The target, a carboxypeptidase regulatory-like domain-containing protein from Rubinisphaera: MAACLLALSCVTGCGGGDGPELATVSGTVTLNGQPLHGAVVTFLPKSGGRPAMANTDEDGHFKLNYSSTEMGGVAGSNTVRVSKQEAKPDGSGQQELIPEKYNEQSSLEYEVKPGRNDFEISLESK

The starting binder, a nanobody: EVQLVESGGGLVQPGGSLRLSCAASGRTISTYYMGWFRQAPGQEREFVALINPSGRIRDYSDSAKGRFTISRDNAKNTVYLQMNSLKPEDTGVYFCAAIDTGPVFKMYWGQGTQVTVSS

A model of the two together, with the target as the first chain:
Amino acid sequence: MAACLLALSCVTGCGGGDGPELATVSGTVTLNGQPLHGAVVTFLPKSGGRPAMANTDEDGHFKLNYSSTEMGGVAGSNTVRVSKQEAKPDGSGQQELIPEKYNEQSSLEYEVKPGRNDFEISLESK
Amino acid sequence: EVQLVESGGGLVQPGGSLRLSCAASGRTISTYYMGWFRQAPGQEREFVALINPSGRIRDYSDSAKGRFTISRDNAKNTVYLQMNSLKPEDTGVYFCAAIDTGPVFKMYWGQGTQVTVSS
Repeated sequence: MAACLLALSCVTGCGGGDGPELATVSGTVTLNGQPLHGAVVTFLPKSGGRPAMANTDEDGHFKLNYSSTEMGGVAGSNTVRVSKQEAKPDGSGQQELIPEKYNEQSSLEYEVKPGRNDFEISLESK
Repeated sequence: EVQLVESGGGLVQPGGSLRLSCAASGRTISTYYMGWFRQAPGQEREFVALINPSGRIRDYSDSAKGRFTISRDNAKNTVYLQMNSLKPEDTGVYFCAAIDTGPVFKMYWGQGTQVTVSS
């Protein structure tokens, strides 16, 4: 056990059934220059694999979650979406507050480098 | 806790179609992101599709784009995956996931439904 795991530290990035390389991803989201609270940020890796997600706090800060137990996002290029939902006044469901160009039709891309990443995501409502 | 039960899997020939359903109970899923994942024997569980609470924002893996469609019916507390143009490579157990992106990030999983694509 120990020899296999510790002695082969140089092969920990090789894969062989392991998940993708994860990197620490945090950042701040603003809408029209103001912190965007309660938004969901999604990083969908172009290399394939599962999206990493986070909610923004009261200051617009987020830290990506890969799973319930793992933090981070997949290294490489990621398509990024930002969404904030609220209940419709007529009770018919949810409405999206963020322009489609940052979610449904998003072309936002960020390169996630190995190690630590901190992104500033500045959105405009027009 | 939310409980998720998948259904609709089965045996189908290449080029065929299947519609998977994921019925949720215990809590409403109207505020959750919902996803479909799959796992072939001997492989890691892989992402297939993701849908936001309103159903307007949908993301797909490269292998699913153009062939699969995720949708949701919040009134029925149910999520669907329409799978068209199925290939043998799509064979595996398909899992529904409910994703709570709140202050404590949490994922809930169903037990899965088998999809087999072979001639």

The site spans several target strands and their neighboring loops. Target V40, L44, P51 and M53 offer nonpolar surface, R50 and R81 carry positive charge, and N55, N65, S67, S68 and Q85 supply polar groups. The starting binder meets this site with all three CDR loops and with framework residues F37 and F47. Numbering is sequential along each chain and follows no antibody scheme.

The structures here are computed, so read every effect on binding as a prediction and never as a measurement. Each mutant is made from, and compared with, the best design so far, called the parent.

What happens when N52D in CDR2 is combined with F105L in CDR3? The mutant ranks worse, and the parent stays. Binder N52 only grazes target S83, Q85 and E96, while F105 rests against target N65 and S67. An aspartate near E96 might be repelled, and leucine offers less surface than a ring, but the mutant has no reliable pose and the two effects cannot be separated.

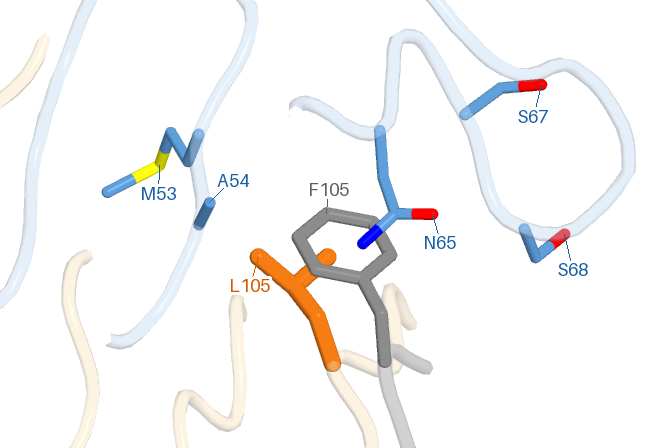
F105L, with the old side chain in gray, the new one in orange and target M53, A54, N65, S67 and S68 in blue. Throughout, dashed lines are the polar contacts of just the one model drawn; some don't hold up in repeat predictions, and the text doesn't count them.

How does I57T in CDR2 fare alongside T101Q in CDR3? It ranks far worse, and both edits are dropped. In the parent, I57 lies against target R81, N103 and E104, and T101 against target V40 and M53. The mutant cannot be placed with confidence. Lost nonpolar surface at 57 or a longer polar side chain at 101 could be responsible.

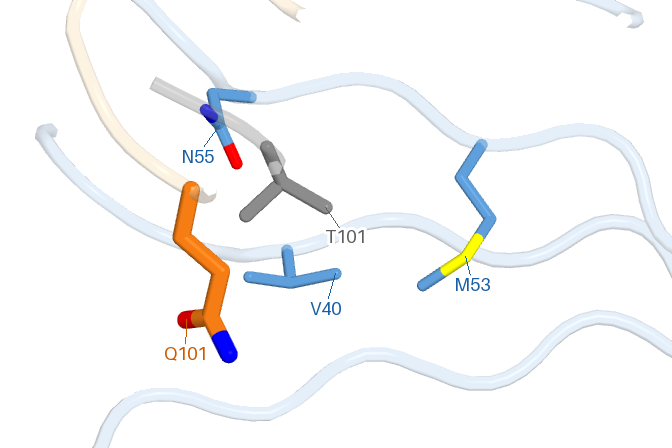
T101Q beside target V40, M53 and N55.

What does L50D in CDR2 do? It is predicted to diminish binding greatly and is not kept. Binder L50 covers target P51 and M53, and no dependable pose emerges with aspartate. Burying a charge against two nonpolar side chains is probably costly, since they cannot replace the water it sheds.

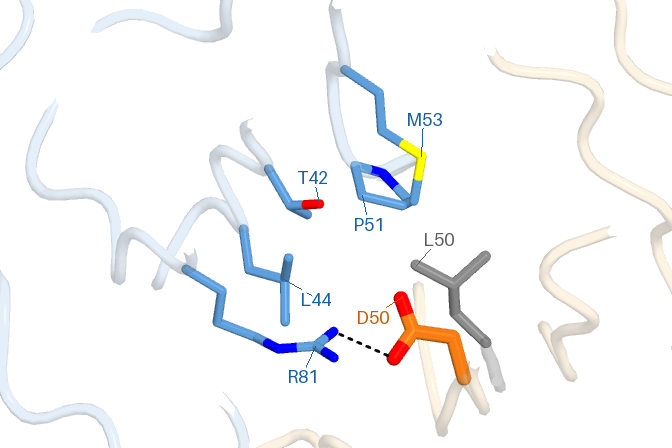
L50D among target T42, L44, P51, M53 and R81.

How does I57Q in CDR2 perform alone? This mutant ranks worse, so isoleucine stays. Glutamine could in principle hydrogen-bond to target R81, N103 or E104, yet its placement is uncertain. Polar residues have carbon-rich stems too, and isoleucine may fit against these more snugly.

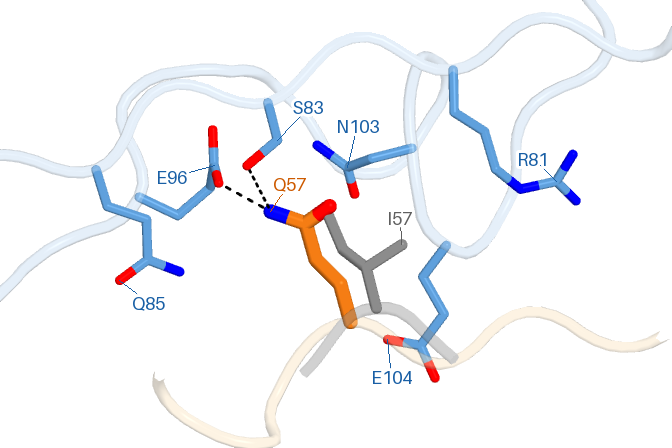
I57Q with nearby target residues, including R81, N103 and E104.

What follows from I99L in CDR3? Binding is predicted to diminish, and the edit is discarded. Binder I99 touches target M53, whereas the mutant yields no trustworthy pose. Leucine has the same size but branches farther from the backbone, which suggests that shape matters here, either for the contact or for the loop's conformation.

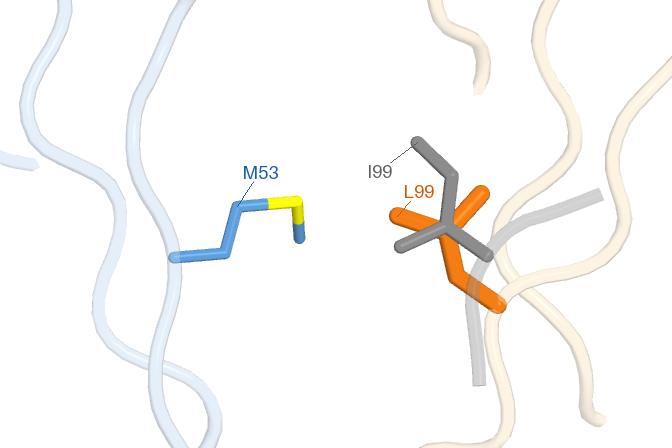
I99L next to target M53.

Where does Y33M in CDR1, together with I57V in CDR2, leave the design? It ranks far worse, and the parent is unchanged. Binder Y33 lies over target V40 and M53. Methionine gives up that broad ring, while valine shortens the side chain facing target R81. Either loss could matter, and there is no reliable pose to show which.

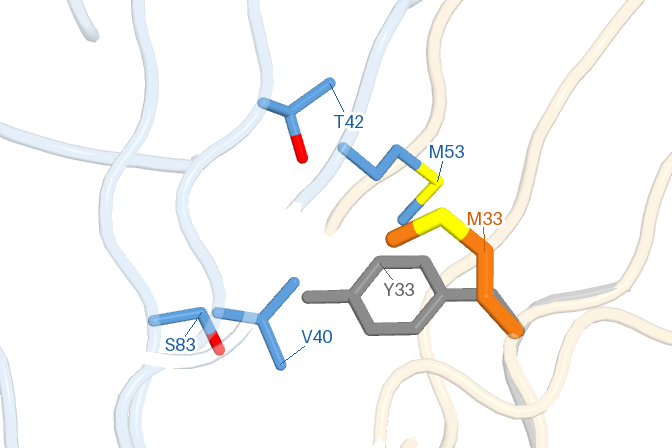
Y33M, laid onto the parent's pose, with target V40, T42, M53 and S83.

What is the effect of R58H in CDR2? The mutant ranks better and becomes the parent. Arginine and histidine both make only glancing contact with target R81, so the contacts do not explain the gain. Less positive charge near that arginine is one possibility.

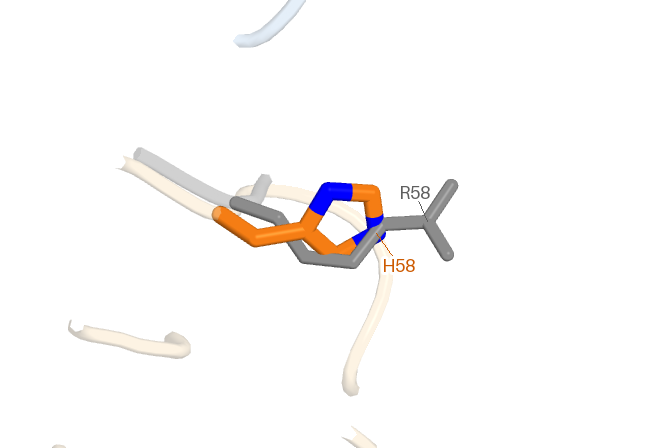
R58H, with no target residue close enough to be drawn.

How do Y33L in CDR1 and I57L in CDR2 compare with this parent? Together they rank far worse and are left behind. The parent's contacts, from Y33 to target V40 and M53 and from I57 to the area around target R81, give way to an uncertain pose. Hydrophobicity alone seems insufficient at one or both positions.

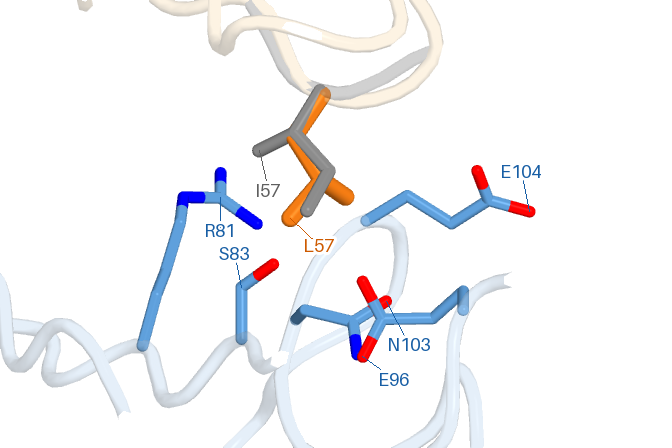
I57L, laid onto the parent's pose, with target R81, S83, E96, N103 and E104.

What comes of pairing N52S in CDR2 with M107E in CDR3? The pair is predicted to boost binding greatly, and both edits are carried forward. Binder M107 leans on target R50 and hydrogen-bonds through its own backbone to target S68. E107 keeps that bond, forms a salt bridge with R50, settles against target S67 and S68, and adds hydrogen bonds to the backbone and side chain of S68. Binder S52 merely brushes target Q85, where N52 brushed S83 as well. Glutamate's charge and acceptor oxygens suit these loops, although the gain cannot be assigned to either edit alone.

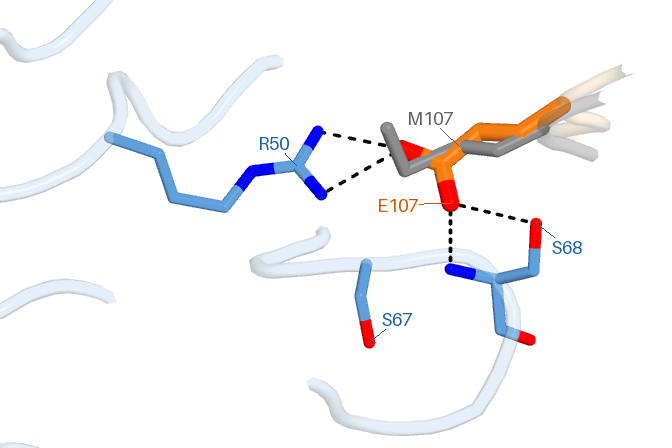
M107E with target R50, S67 and S68.

What does T101V in CDR3 change? It ranks better and joins the parent. Valine retains threonine's contacts with target V40 and M53 and its backbone hydrogen bond to target N55, and also reaches target A54. A methyl in place of a hydroxyl plausibly suits this nonpolar patch. The gain comes even though binder I99 loses touch with M53 and the backbone of binder E107 loses its bond to target S68.

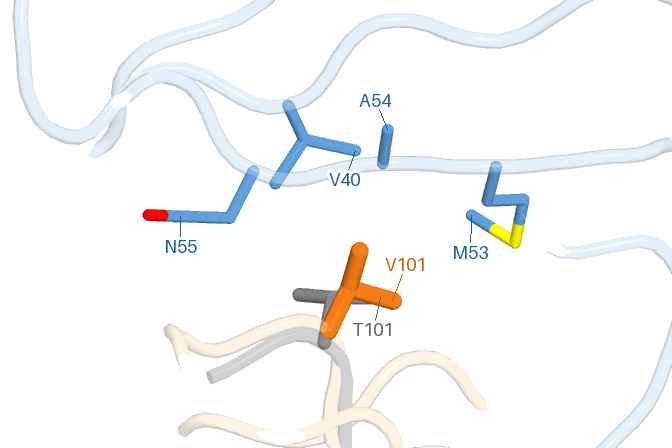
T101V with target V40, M53, A54 and N55.

How does the design respond to F105S in CDR3? Predicted binding diminishes, so phenylalanine remains. Its ring spans target N65, S67 and S68, whereas serine scarcely reaches N65. Binder E107 also loses its hydrogen bond to the S68 backbone. Contacts regained by binder D59 with target R81, and by binder I99 with target M53, apparently do not make up for the missing bulk.

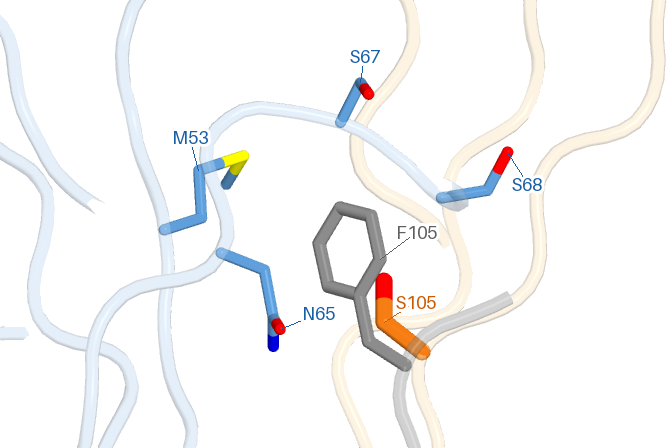
F105S near target M53, N65, S67 and S68.

What about P103V with F105M, both in CDR3? The mutant ranks about the same and is not adopted. Binder P103 skims target N55, while V103 has no consistent contact. M105 still covers target N65 and S67, though not S68, and binder D59 and I99 again settle against target R81 and M53, respectively. Methionine may be large enough to stand in for the ring, unless the two edits offset each other.

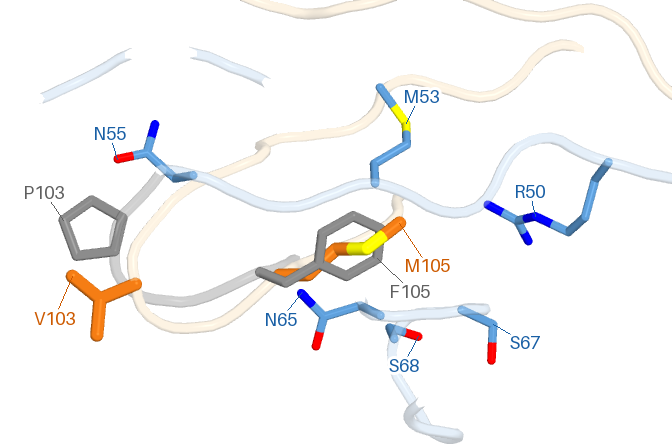
F105M and P103V with target R50, M53, N55, N65, S67 and S68.

What results from E107F in CDR3? A large drop in binding is predicted, and glutamate is retained. The salt bridge to target R50 and the contacts with target S67 and S68 disappear. The binder takes a different pose, with F107 against target M53 and R81. This single edit suggests that glutamate's polar interactions help set the binder's orientation.

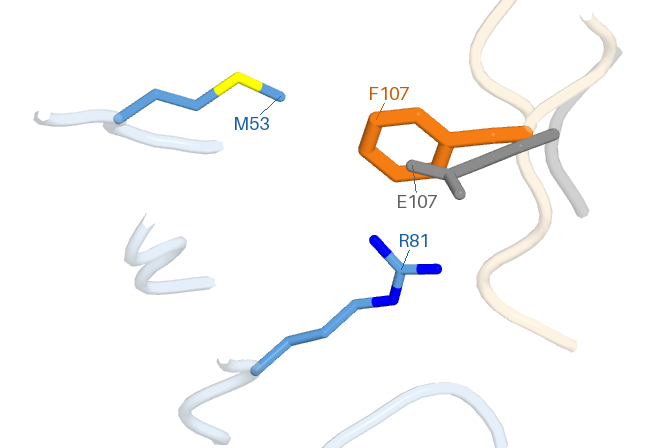
E107F, with the parent laid onto the new pose, beside target M53 and R81.

How does S52L in CDR2 rank? It comes out about level with the parent, which stays. In this parent, S52 hydrogen-bonds to target Q85, and leucine instead presses against target R81 and Q85. Binder I99 and F105 gain contact with target M53, while binder L50 loses it and binder P53 leaves Q85. The gains and losses appear to cancel.

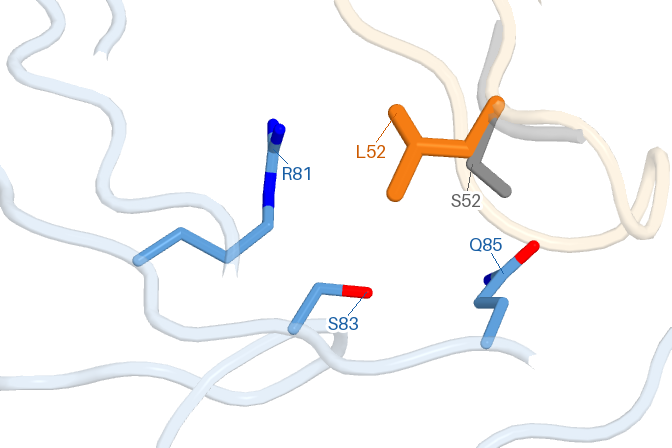
S52L alongside target R81, S83 and Q85.

What does L50R in CDR2 bring? The mutant ranks worse, and leucine is kept. Arginine still lies on target P51 and M53, but its positive charge comes close to target R81, and binder P53 loses contact with target Q85. Repulsion may contribute. Since aspartate also ranks below leucine, the broader inference is that this position favors an uncharged, nonpolar side chain.

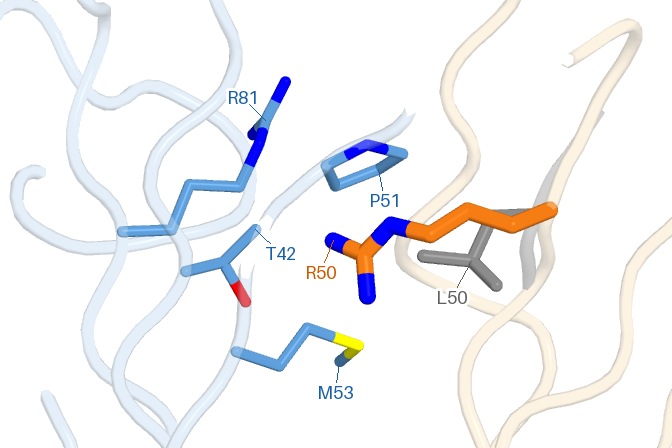
L50R among target T42, P51, M53 and R81.

What happens with S54R in CDR2? Predicted binding is essentially unchanged, and the edit is not taken up. Binder S54 hydrogen-bonds to target Q85 through both backbone and side chain, and touches target Q94. Arginine lies against both glutamines without those bonds, and binder P53 loses its Q85 contact. The longer side chain's surface may compensate.

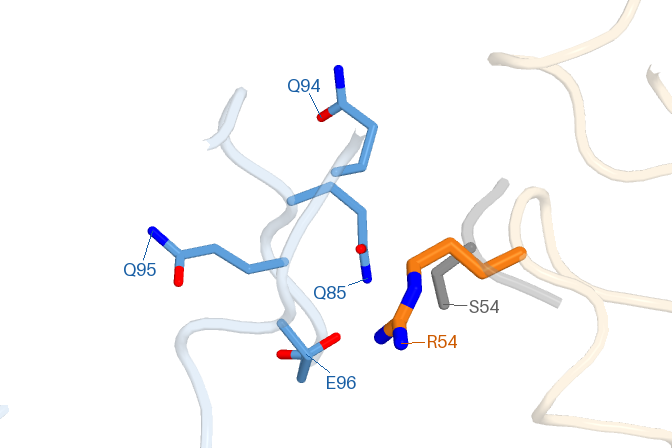
S54R with target Q85, Q94, Q95 and E96.

The best design overall carries N52S, R58H, T101V and M107E. It ranks far better than the start, and its interface is predicted with confidence.

Its sequence: EVQLVESGGGLVQPGGSLRLSCAASGRTISTYYMGWFRQAPGQEREFVALISPSGRIHDYSDSAKGRFTISRDNAKNTVYLQMNSLKPEDTGVYFCAAIDVGPVFKEYWGQGTQVTVSS

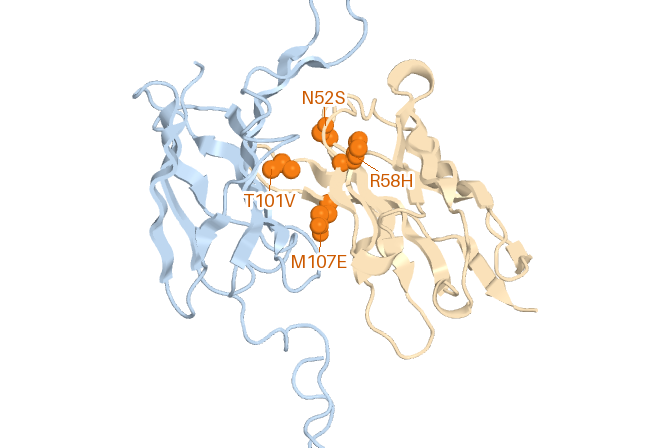
The whole final complex, with the target in pale blue, the binder in pale orange and the side chains that differ from the start as orange spheres.

Against this target, the predictions favor closely fitted nonpolar side chains over target V40, P51, M53 and A54: leucine at binder position 50 and valine at 101, with Y33 beside them, although Y33 is only ever changed together with I57. Isoleucine is preferred at binder 57 and 99 over the replacements tried. Binder 105 needs bulk against target N65 and S67, from phenylalanine or perhaps methionine.

The favored design also meets target R50 and R81 with acidic partners, binder E107 and D59 respectively, while framework F37 and F47 rest against R50. Of these four binder residues, only 107 is varied. Histidine is favored over arginine at binder 58, for uncertain reasons. Binder 52 and 54, facing target Q85, are more permissive, as a hydrogen-bonding serine and a larger side chain rank alike at each.

The changes to avoid, by these predictions, are a charge of either sign at binder 50, a polar side chain at 57, a small one at 105 and an aromatic ring in place of glutamate at 107. Even a swap as conservative as I99L cannot be assumed harmless.